Substitutions in a nanobody designed against a histidine kinase

The target was a histidine kinase, possibly a single domain of it: MSAETLAAHIRSLDAGELRSVVHYDGDDYDVVFKSNRVDEEFTDAEYEEVAKHLVLKGLDDGFEQPEFARFGHLDATVRWFHGVVAVQVPLDDWSGVIVSFDRDSITDTSALVEEILAFLEDGFHDGAESDGTAEEVAEEFAAEFEDSQ

The starting nanobody, numbered sequentially along its chain, was: EVQLVESGGGVVQPGGSLRLSCAASGFTFSSNHMYWYRQAAGIERELIASILPSGHITYVKSVKGRFTISRDNSENTMYLQMNSLRAEDTGLYYCAKLIDFDGKVKYYEVDDLHYWGQGTLVTVSS

Predicted complex (target, then binder):
Amino acid sequence: MSAETLAAHIRSLDAGELRSVVHYDGDDYDVVFKSNRVDEEFTDAEYEEVAKHLVLKGLDDGFEQPEFARFGHLDATVRWFHGVVAVQVPLDDWSGVIVSFDRDSITDTSALVEEILAFLEDGFHDGAESDGTAEEVAEEFAAEFEDSQ
Amino acid sequence: EVQLVESGGGVVQPGGSLRLSCAASGFTFSSNHMYWYRQAAGIERELIASILPSGHITYVKSVKGRFTISRDNSENTMYLQMNSLRAEDTGLYYCAKLIDFDGKVKYYEVDDLHYWGQGTLVTVSS
Repeated sequence: MSAETLAAHIRSLDAGELRSVVHYDGDDYDVVFKSNRVDEEFTDAEYEEVAKHLVLKGLDDGFEQPEFARFGHLDATVRWFHGVVAVQVPLDDWSGVIVSFDRDSITDTSALVEEILAFLEDGFHDGAESDGTAEEVAEEFAAEFEDSQ
Repeated sequence: EVQLVESGGGVVQPGGSLRLSCAASGFTFSSNHMYWYRQAAGIERELIASILPSGHITYVKSVKGRFTISRDNSENTMYLQMNSLRAEDTGLYYCAKLIDFDGKVKYYEVDDLHYWGQGTLVTVSS
């Protein structure tokens, strides 16, 4: 999975003004993308605190809740702030992606969430080798990696 | 080296149809997100459609129902079937693929995030 590629895909779709993409794994996180607007509004240190708190909320959502078991897995959480919409997608119990947008720029939030989910279902093979000879090897590695873990 | 070569453009009357092709090489086609863009004179390139490796497809509203994107992974080729063409569909049509990232995506403009073909011209006029 590459959060950089997710950010590039979302920007290519032009479905809203992308603010940030954060990838987290446990309490470690990486702010993969920040827009120029975010850079103008926040110092790097200030935005690291924003990212940290979004990650903490995402970790809380990532854990299985017995009360919701009959709903199936939680695929995404959408947080609607006055100026920002943040979409959190857990990848597993301890990891996930948080994608945020300028609220006024989104025309169809459910379509946007579905695009993010569709991308992330493909993302585990994007450790991509750029030449065509790697296709079969990449599939083999992905399958063997899953079997050996 | 990534290469994308569009073909199938031409002159057609309103209401007509064209089928565009994008022949791809230099990367693993079947595992890559592919895009069609177009550019009319005096405006920036605009997304038309995307197709993901999983088969998930997105269209912009102005072409939905009239255009069909598809891919043939065995031929390393993406297609755009364009039906019910209108004068406003006139423009240069590009296929695109995202670059291979090894750095910070934030420092790229959208045009710089893609490899582009040379484009194929579609003219819709009576």

However plausible they seem, the structures and binding effects described here were all computed, not measured.

When H114->F was introduced into the binder's CDR3, predicted binding became far looser. In the parent sequence, H114 had hydrogen bonded to target S12, and the mutant could not be placed reliably on the target. A phenylalanine side chain cannot make that bond, which suggested that the position needed a polar group. The parent sequence was kept.

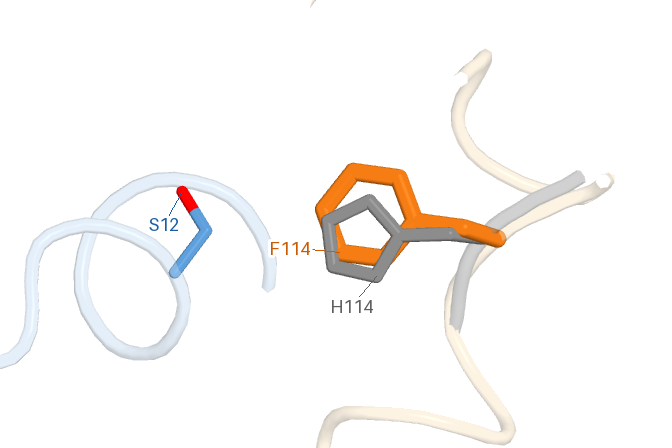
H114->F beside target S12, with the old side chain in gray, the new one in orange and the target in blue. In every panel, a dashed line is a polar contact in that particular model; some don't hold up in repeat predictions, and the text doesn't count them.

Next came F101->V in CDR3, and the mutant was predicted to bind about as tightly as the parent sequence. The phenylalanine had rested against target T5 and A8, whereas valine lay against target E4. Elsewhere, binder V110 reached target R11 and binder H33 lost touch with target H9. The aromatic ring appeared dispensable, but the substitution was not adopted here.

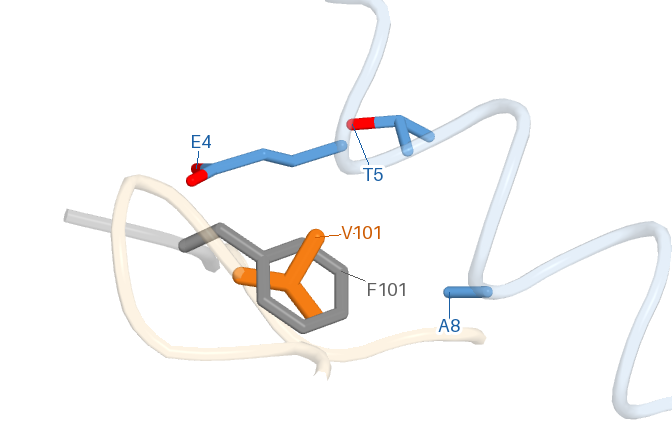
F101->V with target E4, T5 and A8.

What F27->K, T28->Y and S30->R did together in CDR1 was sharply reduce predicted binding. Binder F27 and T28 had made no consistent contact, and S30 had only grazed target E135. The mutant had no dependable bound structure, and those sparse contacts did not explain why. A change in the loop's own shape was one possibility. All three were discarded.

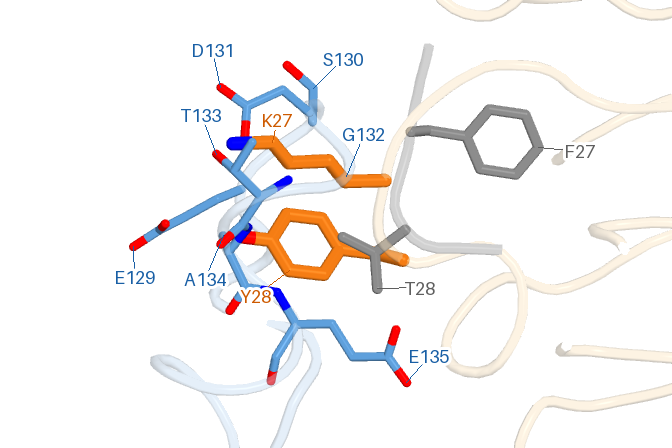
T28->Y and F27->K overlaid on the parent pose, near target E129 through E135.

For the mutant carrying S54->R, F101->V and Y108->L, predicted affinity improved. In CDR2, S54 had hydrogen bonded to target D122 through both backbone and side chain. Arginine kept the backbone bond and extended along target D122, H125 and E129, a largely acidic patch that plausibly suited a long, positive side chain. In CDR3, V101 contacted target E4, T5 and A8, and L108 preserved the tyrosine's backbone bond to target R11.

The binder also shifted. Its G103 and K106 gained hydrogen bonds to target E4 and the backbone of target V31, respectively, although its D102 came near the like charge of target E4. Binder L98 lost contact with target H9, and binder K106 lost its salt bridge to target D39. No single substitution could be credited, and all three entered the parent sequence.

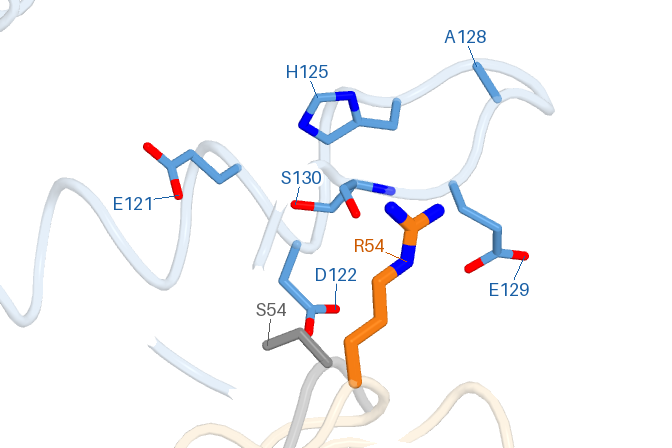
S54->R with the earlier binder overlaid on the new pose, near target E121, D122, H125 and E129.

The modelled result for Y35->F, L52->D and G55->R was severely impaired binding. In CDR1, Y35 had hydrogen bonded to target H9 while lying against target H9 and S12. In CDR2, L52 had leaned on target D122, which G55 only brushed. No reliable complex emerged. Removing the tyrosine hydroxyl and placing one acid beside another were both plausible causes, and the set was dropped.

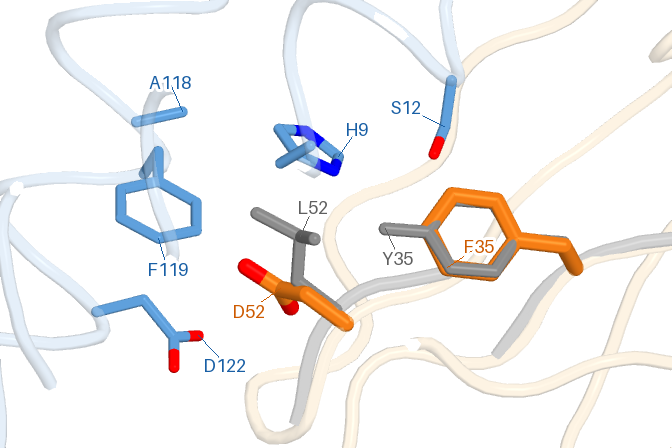
L52->D and Y35->F overlaid on the parent pose, with target H9, S12, A118, F119 and D122.

With H33->L introduced into CDR1, predicted binding tightened. Histidine had contacted only target F119 in the parent sequence, while leucine touched target M1, H9 and F119. A flexible, nonpolar side chain seemed to fit better where the target's two contacted helices met, even though binder H56 stopped packing against target E115. Made alone, this substitution could be credited with the gain, and it was carried forward.

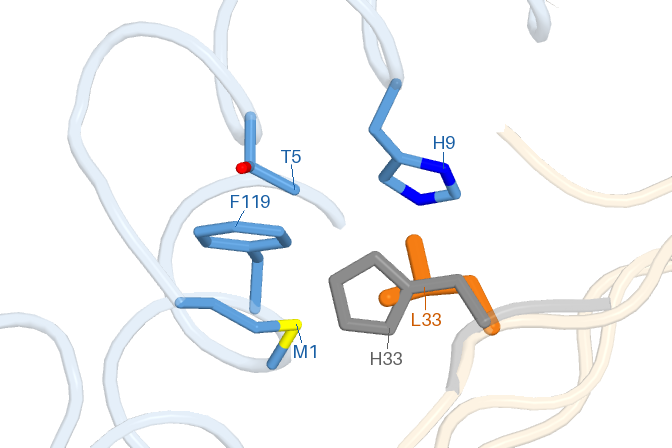
H33->L among target M1, T5, H9 and F119.

The next mutant combined Y35->S, D102->Q and K104->L, and it was predicted to bind more loosely than the parent sequence. Serine lost all of the tyrosine's contacts with target H9 and S12. In CDR3, Q102 remained at the fringe of target E4, while L104 turned a marginal contact with that residue into a backbone hydrogen bond. Binder L52 and V110 picked up target F119 and S12, respectively. The missing tyrosine was the likeliest cause of the decline, though it was not isolated. None of the three was kept.

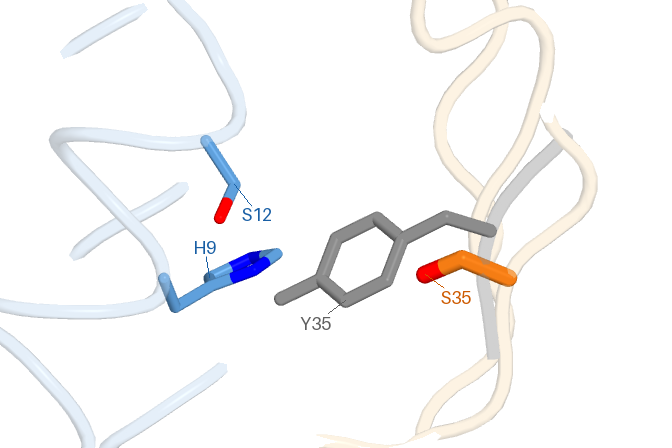
Y35->S with target H9 and S12.

What L98->F did in CDR3 was reduce predicted binding. Leucine had touched only target A8, whereas phenylalanine spread over target T5, A8 and H9, and binder L52 and V110 again reached target F119 and S12. The added contacts did not account for the decline. The ring may have been too bulky to sit comfortably against the helix, and leucine stayed.

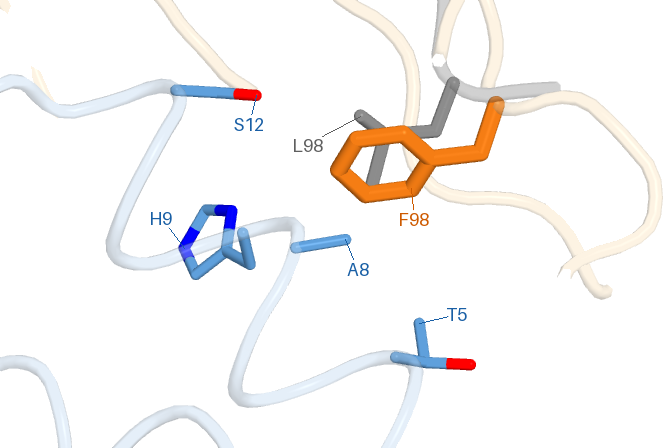
L98->F with target T5, A8, H9 and S12.

For the L52->K, G55->K and L108->W mutant, computed affinity declined steeply. Binder K52 kept leucine's contacts with target A118 and D122, and added target F119 and a salt bridge to target E115. Binder K55, like the glycine, scarcely met target D122. Binder W108 retained the backbone bond to target R11 and added packing against target A7, A8 and F33. The binder moved, however. Its E109 paired with target R11, but its G103 lost the bond to target E4 and its V105 lost target E4 and A7. The larger side chains may have won their contacts at the expense of the overall fit, and they were not retained.

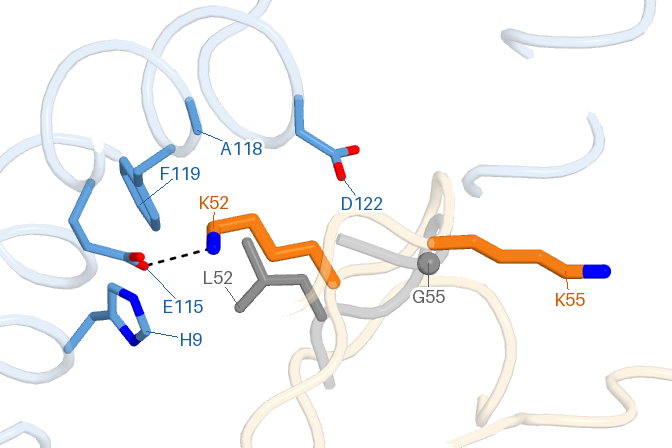
L52->K and G55->K with target H9, E115, A118, F119 and D122.

The prediction for L98->Y, V101->Y and H114->S, all in CDR3, was greatly impaired binding. In the parent sequence these residues had met target A8, E4 and S12, respectively, but the mutant found no convincing placement. The result echoed the earlier losses from an aromatic residue at binder position 98 and from replacing H114, although the contributions could not be separated. The parent sequence stood.

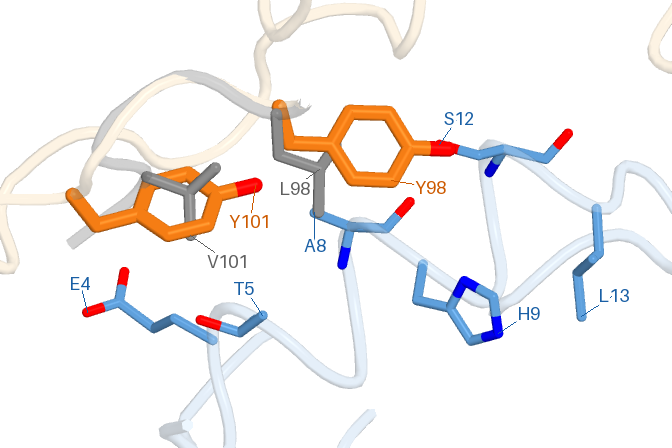
L98->Y and V101->Y overlaid on the parent pose, near target E4, T5, A8 and H9.

When T58->Y, D102->Y and V105->K were introduced, predicted binding stayed about level. In CDR2, Y58 gave up threonine's hydrogen bond to target E115 but still lay against it and also reached target L13. Binder Y102 settled against target E4, which aspartate had only skimmed. Binder K105 lost valine's packing with target E4, A7, A8 and F33, along with its backbone bond to target R11. As the binder shifted, its K106 left target F33 and its Y107 engaged target R11 and F33, perhaps in compensation. The substitutions were not carried forward.

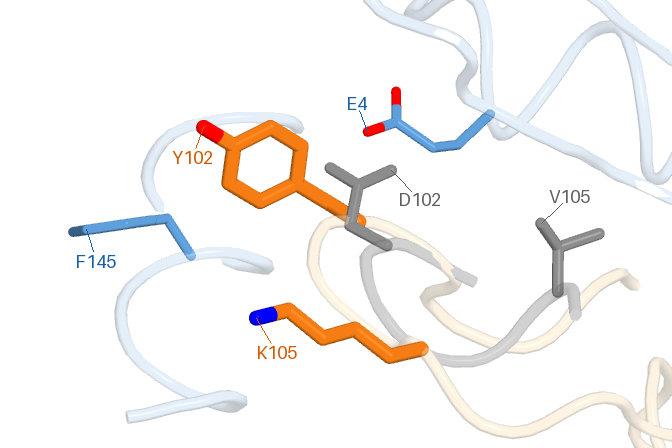
V105->K and D102->Y with the earlier binder overlaid on the new pose, near target E4 and F145.

The combination evaluated next was L33->F, R54->S and V101->I, which gave a far looser predicted binder than the parent sequence. Binder F33 met target M1, H9 and F119 just as leucine had, and binder I101 reached target T5 and A8 as well as E4. Binder S54 regained its side-chain bond to target D122 but lost arginine's contact with target H125 and the salt bridge it had by then formed with target D126. Smaller packing changes occurred along CDR3. Losing arginine's reach and charge was a reasonable explanation, as was crowding from the two enlarged side chains. The mutant was set aside.

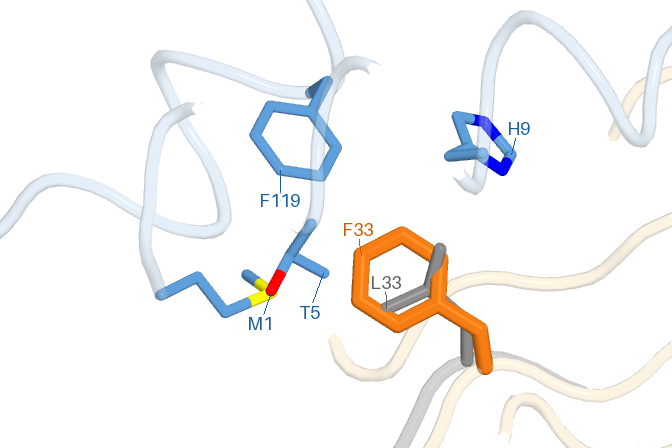
L33->F among target M1, T5, H9 and F119.

What Y35->L, L52->D and L108->D did was weaken modelled binding drastically, leaving no trustworthy complex. Leucine could not supply the hydrogen bond from binder Y35 to target H9. Aspartate at binder position 52 put a negative charge where leucine had rested on target A118 and the acidic D122. Binder L108 had bonded to target R11 through its backbone, so its contacts said little about the effect of an acid there. Any of the three might have contributed, and none was kept.

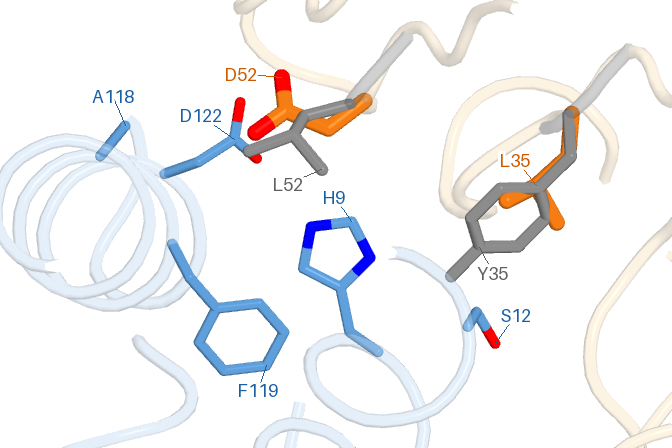
L52->D and Y35->L overlaid on the parent pose, with target H9, S12, A118, F119 and D122.

For the mutant with S50->T and P53->I in CDR2 and L113->E in CDR3, predicted affinity fell a long way. Binder T50 stayed peripheral, as serine had been. Binder I53 kept proline's contact with target M1 but exchanged packing against target D122 for a backbone hydrogen bond. Binder E113 traded contact with target A8 for a salt bridge to target R11. The binder was repositioned, with its G103 losing target E4 and its V105 losing target A7 and A8. The new polar bonds apparently did not repay the lost fit, and the parent sequence remained.

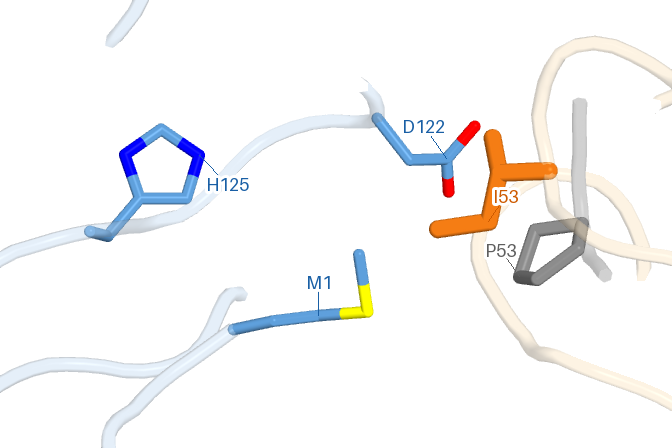
P53->I with target M1, D122 and H125.

The computed result for E109->D in CDR3 was essentially unaltered binding. Both acids made only glancing contact with target R11, so their length probably mattered little, although binder K106 lost contact with target F33. The substitution was not taken up at this point.

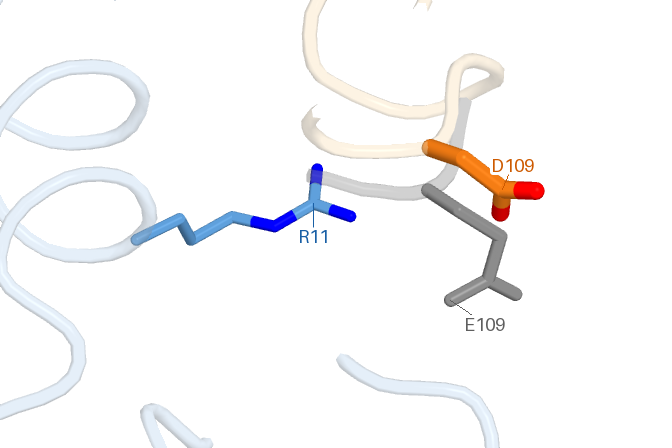
E109->D beside target R11.

With D112->E introduced into CDR3, predicted binding held roughly steady. Neither acid contacted the target consistently, which fitted the neutral result, and a new contact between binder T58 and target L13 brought no evident benefit. Aspartate was retained.

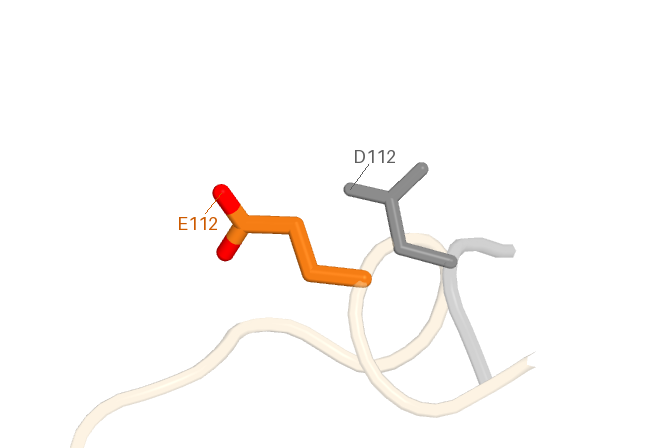
D112->E, with no target residue near enough to be drawn.

The mutant combining F29->V, V105->N and E109->D was predicted to bind more tightly than the parent sequence. Position 29 in CDR1 had no stable target contact before or after, and binder position 109 stayed at the edge of target R11. Binder N105 surrendered valine's contacts with target E4, A7, A8, R11 and F33. Its neighbour K106 left target F33 and took over both the packing against target E4 and the backbone bond to target R11. Binder L52 gained target H9, while binder G103 lost its bond to target E4. CDR3 seemed to have rearranged, but the contacts did not clearly explain the gain. E109->D had been neutral alone and the other two were never isolated, so the credit belonged to the set, which was kept.

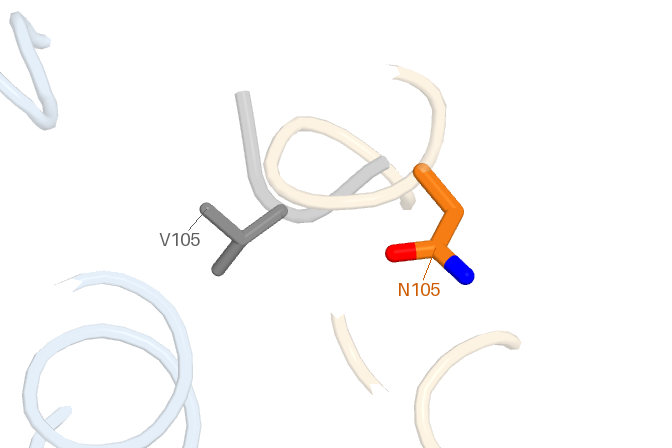
V105->N with the earlier binder overlaid on the new pose and no target residue near enough to be drawn.

That mutant was the best design overall, with a confidently modelled interface and far better predicted binding than the starting nanobody. It carried F29->V, H33->L, S54->R, F101->V, V105->N, Y108->L and E109->D.

Its sequence was: EVQLVESGGGVVQPGGSLRLSCAASGFTVSSNLMYWYRQAAGIERELIASILPRGHITYVKSVKGRFTISRDNSENTMYLQMNSLRAEDTGLYYCAKLIDVDGKNKYLDVDDLHYWGQGTLVTVSS

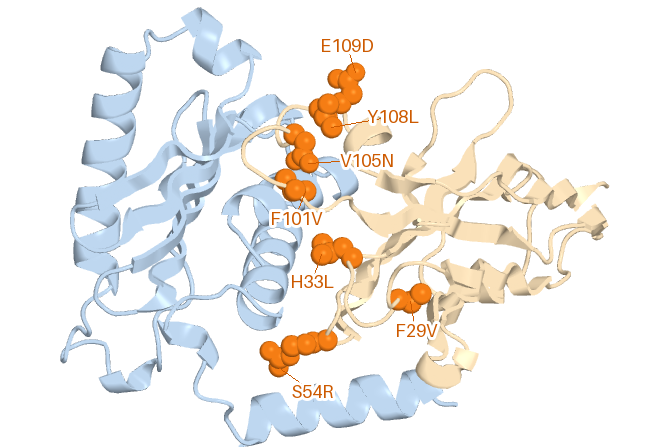
The whole final complex, with the target in pale blue, the binder in pale orange and the side chains that differ from the start as orange spheres.

Taken together, the predictions favored a binder that covered the target's N-terminal helix and its E115 to D122 helix with moderately sized nonpolar side chains and well-placed hydrogen bonds. The clearest gain came from leucine at binder position 33, against target M1, H9 and F119. Binder Y35 and H114 supplied hydrogen-bonding rings for target H9 and S12, and every mutant that replaced either fared worse. Framework Y37 and L47 met target S12 and L13 but were never varied.

In CDR2, the favored arrangement had nonpolar L52 and P53, hydrogen bonds from H56 and T58 to target E115, and a long, positive R54 by the acidic stretch around target D122, though the evidence came only from combined substitutions or unvaried contacts. In CDR3, it had leucines at 98 and 113 against target A8 and backbone bonds from 106 and 108 to target R11, with K106 and Y107 bonding to the target strand at V32 and K34. Binder position 101 accepted valine or phenylalanine, 109 and 112 accepted either acid, and 105 could lose its contacts when a neighbour stepped in.

The predictions argued against aromatic bulk at binder position 98 and against removing Y35 or H114. Less directly, they disfavored a charge of either sign at 52 and the combined replacement of 27, 28 and 30. Extra contacts or a new salt bridge did not by themselves signal tighter predicted binding.